This site asks a binder to cover a patch of aromatic side chains while also accommodating the acidic groups around its edge. The target is an Activator of Hsp90 ATPase homologue 1/2-like C-terminal domain-containing protein from Ruaniaceae, possibly one domain of a longer chain. All structures and binding effects here are computed, not measured, and may be mistaken.

Target sequence: MSIDHAVADLDAGTITRTIRIEAPIRTVWTALTSAEHIATWWGHPSEFPDGWRAGSLGHFVWEDHTFPVRIDELEPQSAFALTWGDLDTTALEQSAAATQVRFTLAADGDTTTVTVLETGFDRLDAAARRAAMDENTGGWNTVLDALRDYTAGRATPADLQAVR

The starting design is an 83-residue minibinder: MRRRRSVYRARIERSADGRTVYITAVTAEEEDGEEVRRTVLDVRARKDGPLYARVRRGDEPPEERELSGKALLFLLIFIRRHR

This is the structural model for those sequences.
Amino acid sequence: MSIDHAVADLDAGTITRTIRIEAPIRTVWTALTSAEHIATWWGHPSEFPDGWRAGSLGHFVWEDHTFPVRIDELEPQSAFALTWGDLDTTALEQSAAATQVRFTLAADGDTTTVTVLETGFDRLDAAARRAAMDENTGGWNTVLDALRDYTAGRATPADLQAVR
Amino acid sequence: MRRRRSVYRARIERSADGRTVYITAVTAEEEDGEEVRRTVLDVRARKDGPLYARVRRGDEPPEERELSGKALLFLLIFIRRHR
């Protein structure tokens, strides 16, 4: 697959992107599912009082702003899914624009294929849907590029912050 | 022909009362070491108000639009990759 840009389907309300990372699946999985690593490569703190497990409620944090998050799926080295809501809403059911994000990982030798799928935009009216999807389509291009930059060439999770 | 080399700089400032965060991000596209286009993104984020961005690409007129709150998280990637 030579195209690795995010693709939006406005009618279905979905965004997807698939990239290849020159790193083994255990390295990519650790970078993607560790609050400490996410705070390093993505840049935002994550607060999950009950830890990273399916069903856990928490928040992504930006300065003094929060986004409510629920971990929906956490299958080691296979799938990580979450529902994330609107800025500064206290609960996901109060978030009119909450969407679901699912990362899937597949090993291909010593490389990893990562697919992100964001769904749920079809709940929005047409204008709001287009605006949100335009933003997040560009966003997933940036985020997965950052994940790739952070993980490429790292043979083990211990290599992710080799200069610490 | 793609102008794929980008140089990014970003700054975050807070208002005196701490309620407003200003993000200024500058992207410069280069070809053979020469800047060919500059984009300036000015974002104002207030805790209990809308998130606005003003985007200026080269000599084009500035464009203003309201961003979703999640744009803040995507902007962090932009800022961190180039600090």

The binder's helix lays L73, F74 and I77 against a target surface that includes W42, W84 and V143, while its strands meet the target's W62 and E63. Each design is compared with the reference, the best design so far, which is initially the starting one. Changes are always in the binder.

The first design changes R to K at position 14 and A to V at position 28, both in strands. R14 forms a salt bridge with target E63, while A28 has no lasting target contact. The modelled interface improves. K14 pairs with both E63 and D64, a plausible source of the gain, although V28, still out of contact, could contribute indirectly. Both changes enter the reference.

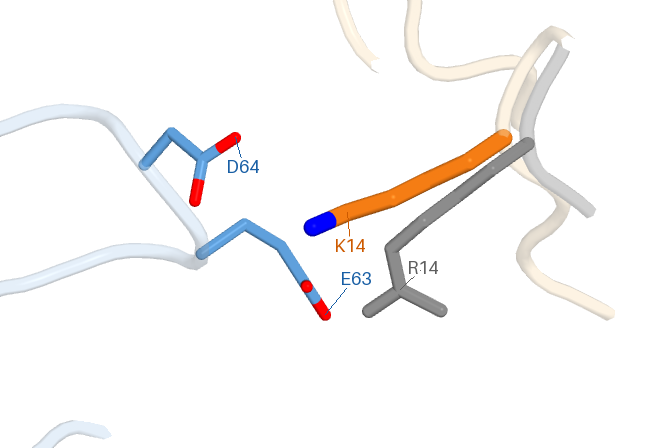
R to K at position 14 beside target E63 and D64, with the old side chain gray, the new one orange and target residues blue. Each close-up shows one of several predicted models, with close polar atoms joined by dashes; the text follows the consensus of the predictions, so the two can differ.

In the helix, L to M at position 72 comes with L to I at position 76. Both leucines touch target W62; L72 also reaches L87, and L76 reaches G43 and H44. This design ranks lower. The replacements retain only W62, and binder K70 loses a hydrogen bond to the target's W84 backbone. Poorer helix seating may be responsible, but neither change is isolated.

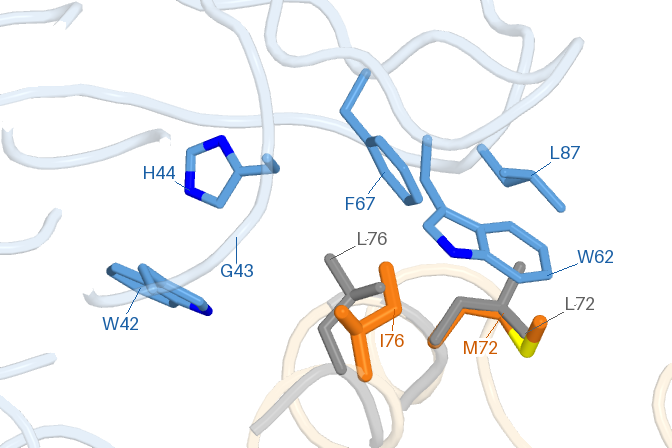
L to M at position 72 and L to I at position 76, near target H44, W62 and L87.

Next come K to L at position 14 and S to T at position 68. K14 pairs with target E63 and D64, and loop residue S68 hydrogen-bonds to target E135. Predicted affinity decreases, and the binder cannot be placed reliably. Either the lost charge or threonine's extra methyl group could be at fault.

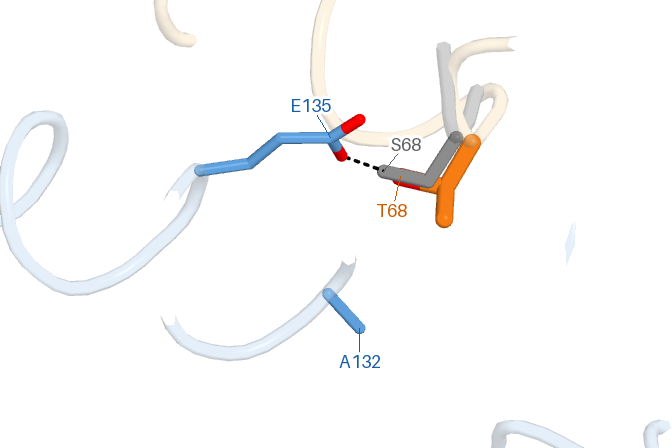
S to T at position 68, with target A132 and E135.

Another design takes G to R at position 69 and L to F at position 76. Helix residue G69 grazes target F67 and L87, while L76 rests against G43, H44 and W62. The modelled interface deteriorates sharply, leaving no dependable placement. Both replacements add bulk, so crowding is a reasonable guess.

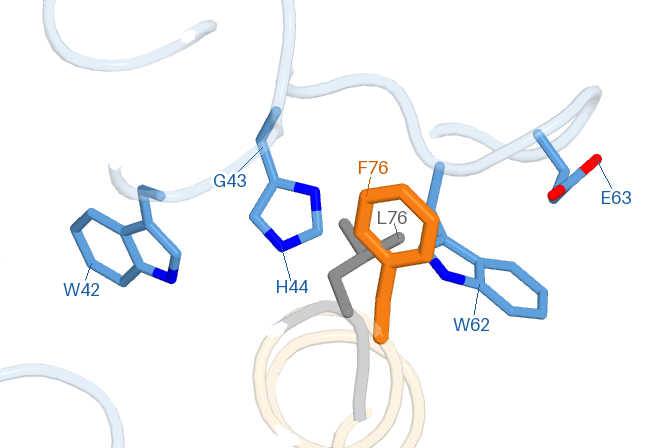
L to F at position 76, among target W42, G43, H44 and W62.

L to Y at position 72 is tried alone. The leucine contacts target W62 and L87, and its backbone hydrogen-bonds to W62. The change is predicted to be harmful. The binding geometry becomes uncertain, perhaps because a rigid ring with a hydroxyl fits poorly in the leucine's space.

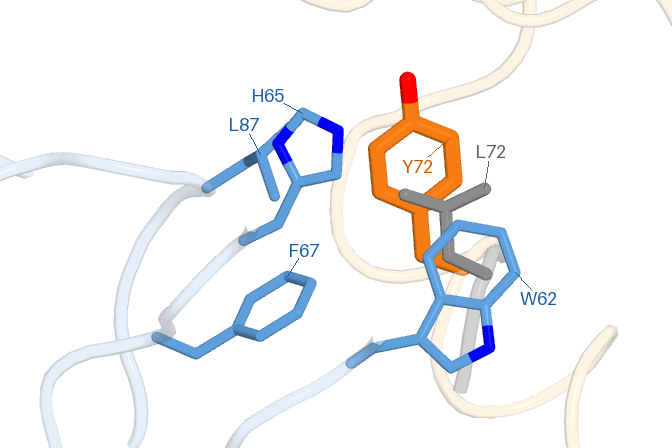
L to Y at position 72, with target W62, H65, F67 and L87.

V to K at position 21 replaces a strand residue that leans on target W62. Predicted affinity increases. K21 keeps that contact and takes over the D64 salt bridge from binder K14. Lysine probably suits this spot because its hydrocarbon stem can lie against the ring while its charged tip reaches the acid. The change is carried forward.

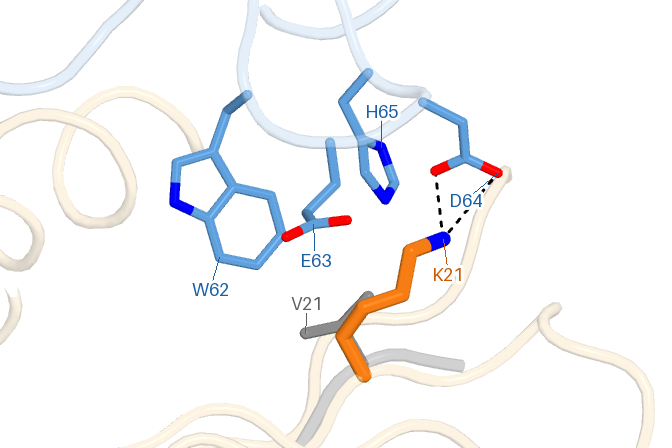
V to K at position 21, beside target W62, E63, D64 and H65.

I to K at position 12 is paired with E to R at position 66, both in strands. I12 touches target W62 and E63, while E66 only brushes E135. By the model, this design is less likely to bind. K12 gains a salt bridge to E63 but leaves W62, R66 stays marginal, and binder K47 loses its salt bridge to target D88. The new charge pair may not repay those losses.

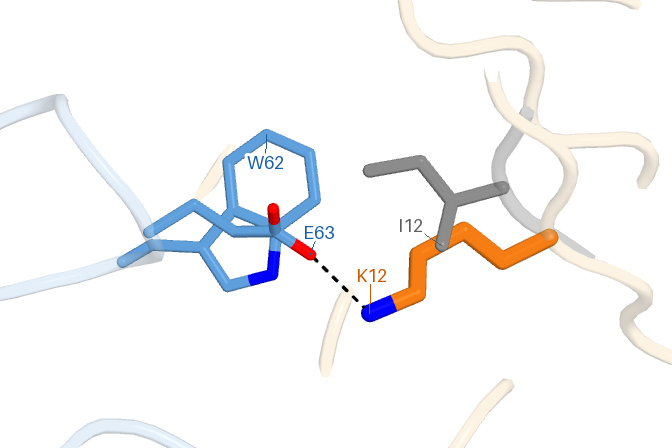
I to K at position 12, with target W62 and E63.

R to L at position 37 alters a strand residue with no persistent target contact. The change is predicted to be harmless, with about the same rank. L37 also stays off the target, and contacts gained around binder K47 and D48 may offset those lost at L72 and L76. The reference keeps R37.

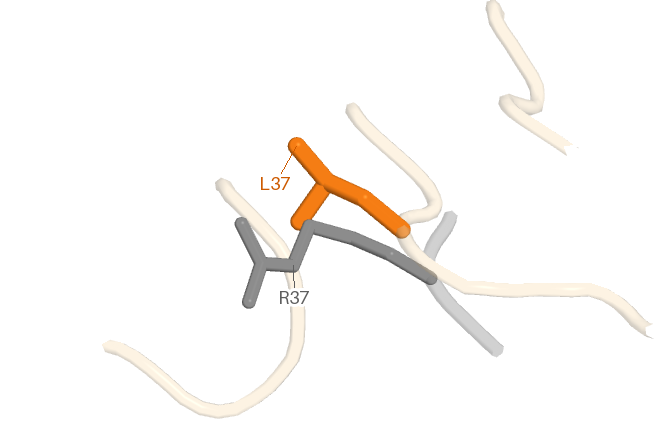
R to L at position 37, with the old binder laid onto the new pose and no target residue near enough to draw.

K to I at position 21 replaces the lysine that spans target W62 and D64. The design ranks lower. I21 touches W62 and E63 but cannot form a salt bridge, which suggests that nonpolar contact supplies only part of what this position can offer.

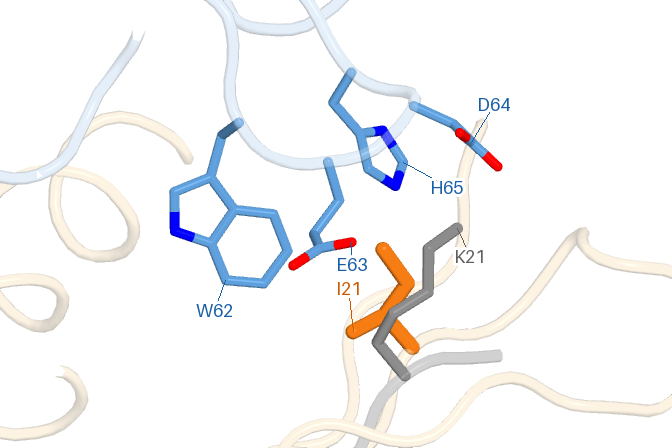
K to I at position 21, near target W62, E63, D64 and H65.

Within the helix, G to N at position 69 accompanies F to A at position 74. G69 lies at the edge of contact with target F67 and L87, whereas F74 nestles among W42, W84, N136, G139 and V143. Predicted affinity decreases steeply, and no trustworthy arrangement emerges. Removing the ring probably leaves a cavity, though the asparagine may also interfere.

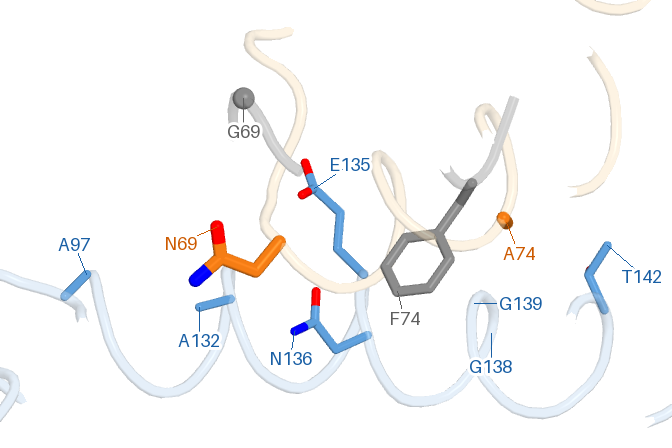
G to N at position 69 and F to A at position 74, laid onto the earlier design's pose near target E135, N136 and G139.

K to R at position 21 is combined with K to N at position 47. K21 contacts target W62 and D64. Loop residue K47 touches H65, hydrogen-bonds to the D64 backbone and pairs with D88. The modelled interface deteriorates. R21 keeps W62 and bridges both E63 and D64, but N47 hardly reaches the target. The shorter, neutral residue at 47 is the likelier cause, although arginine is not tested alone.

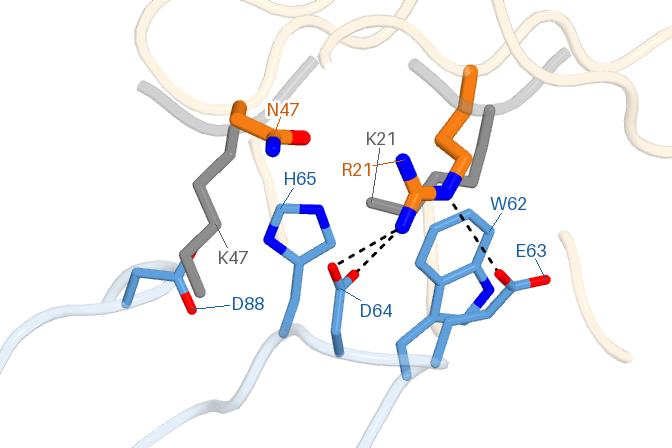
K to R at position 21 and K to N at position 47, with target W62, E63, D64, H65 and D88.

K to L at position 21 puts another side chain in place of the lysine at target W62 and D64. This change is predicted to be harmful. L21 touches only W62. Valine, isoleucine and leucine all trail lysine here, consistent with a benefit from positive charge.

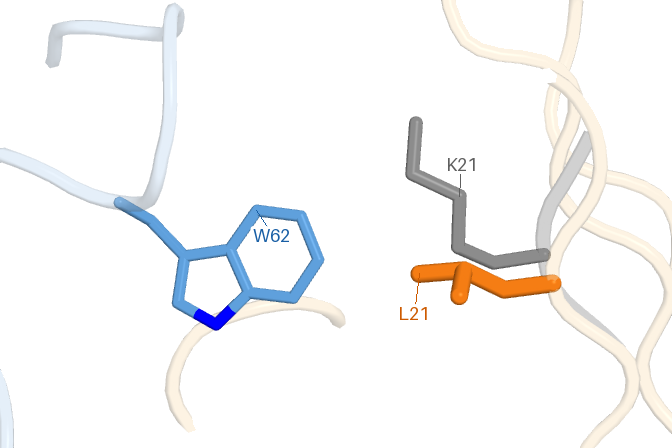
K to L at position 21 beside target W62, with the old binder laid onto the new pose.

K to I at position 21 now comes with R to A at position 80. K21 meets target W62 and D64, while helix residue R80 only skims W42 and G43. The design ranks far lower. I21 again lacks the salt bridge, and A80 makes no lasting contact. The drop exceeds that for I21 alone, so R80 appears to matter more than its light contacts suggest.

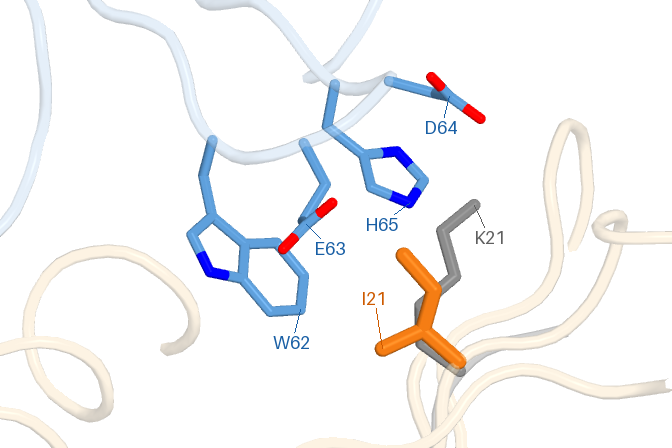
K to I at position 21, with target W62, E63, D64 and H65.

E to Y at position 64 is tried with L to V at position 76. The binder's E64, in a strand, has no regular target partner, while L76 touches G43, H44 and W62. The modelled interface improves greatly. Y64 remains out of contact and V76 touches only W62, but binder K21 now reaches target H65, and the D48 backbone hydrogen-bonds to D88. The smaller valine may let the binder settle differently, and removing a negative charge may help near an acidic target. The contacts do not settle which matters, and both changes join the reference.

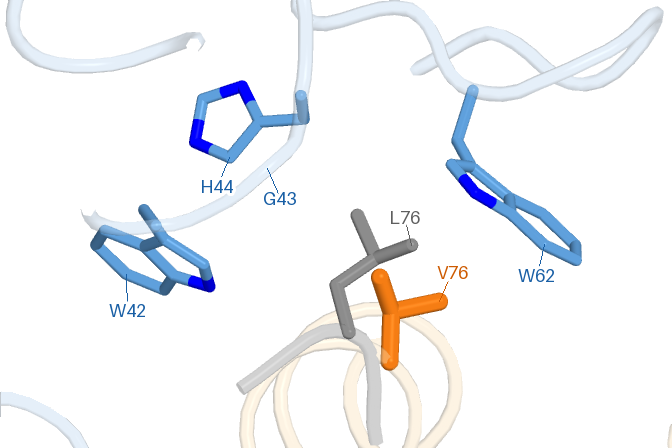
L to V at position 76, near target W42, G43, H44 and W62.

The next design has K to G at position 14 and I to L at position 77. K14 pairs with target E63, and helix residue I77 sits against W41, W42, T142, V143 and A146. By the model, binding is much less likely. G14 loses the salt bridge and L77 loses W41, while binder K21 lets go of H65 and K47 loses its D88 salt bridge. Lost charge, a more flexible strand or altered packing could each contribute.

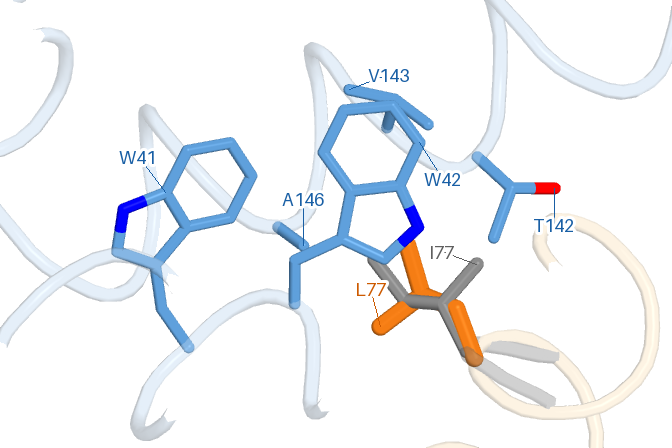
I to L at position 77, among target W41, W42, T142, V143 and A146.

L to K at position 67 changes a loop residue that lies against target E135. Predicted affinity decreases. K67 forms a salt bridge with E135, but neighbouring S68 loses its hydrogen bonds to that residue, and L73 loses packing against target W42. The charge pair seems to displace a better arrangement.

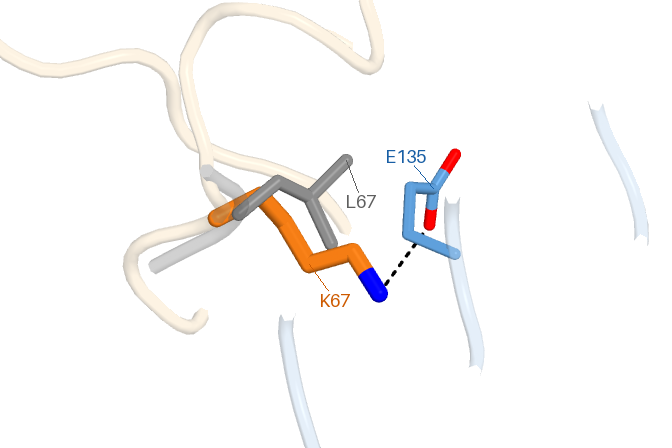
L to K at position 67, with target E135.

K to I at position 21 is joined by D to N at position 42. In this reference K21 touches target W62, E63 and H65, pairs with D64 and hydrogen-bonds to H65; strand residue D42 makes no sustained target contact. The pair is predicted to be very harmful. I21 keeps only W62 and E63, and N42 stays clear. The lost polar contacts are the likely cause, though N42 may add to the cost.

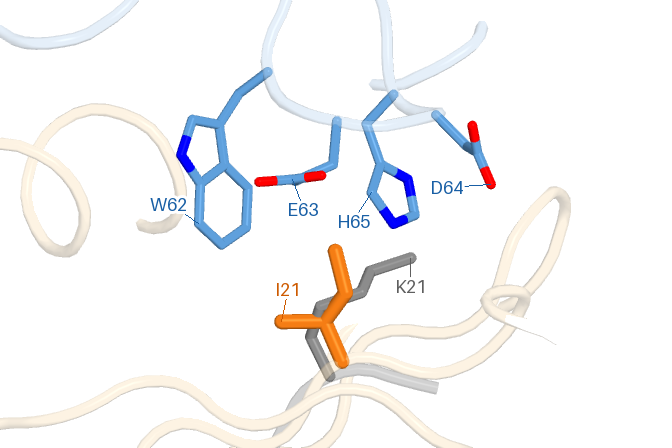
K to I at position 21, alongside target W62, E63, D64 and H65.

K to I at position 21 is also tried with A to V at position 45. K21 engages the target from W62 through H65, and strand residue A45 scarcely meets H65. This design ranks much lower. V45 now rests against H65, but I21 lacks the lysine's polar contacts, and binder D48 loses its backbone hydrogen bond to D88. The added nonpolar contact apparently cannot compensate.

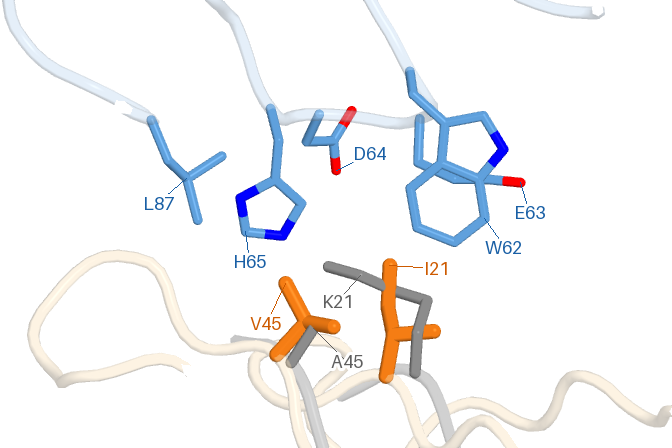
K to I at position 21 and A to V at position 45, with target W62, D64, H65 and L87.

The best design overall carries K14, K21, V28, Y64 and V76. It ranks far above the start, and its interface is predicted with confidence.

Final sequence: MRRRRSVYRARIEKSADGRTKYITAVTVEEEDGEEVRRTVLDVRARKDGPLYARVRRGDEPPEYRELSGKALLFLVIFIRRHR

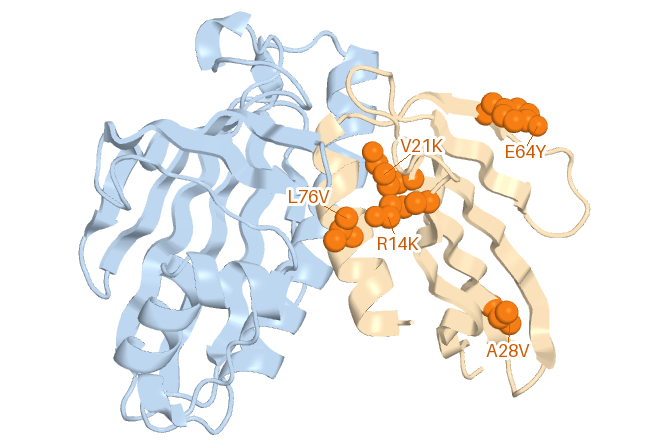
The whole final complex, with the target pale blue, the binder pale orange and side chains that differ from the start as orange spheres.

For this target, the predictions favor a nonpolar helix face with positive charges at particular points around it. Binder L73, F74 and I77 cover the surface around target W42, W84 and V143, while K70 hydrogen-bonds to T99 and the backbones of W84 and A97. Leucine at 72 and valine at 76 are the preferred neighbours of target W62, although valine's benefit cannot be separated from that of Y64.

At the edge, the clearest preference is for lysine at 21, which combines contact with target W62 and a salt bridge to D64. The predictions also favor keeping binder K14 for E63, K47 for D88, L67 and S68 for E135, and R80 near T40. Binder R81 pairs with D149, but is never varied.

They disfavor purely nonpolar residues at 21 and tyrosine at 72. Designs that enlarge G69, shrink F74 or put an aromatic ring at 76 also fare badly in the model, though only paired changes support this. Positive charge is not favored everywhere: lysines at 12 and 67 gain salt bridges in designs that lose existing packing or hydrogen bonds and rank lower.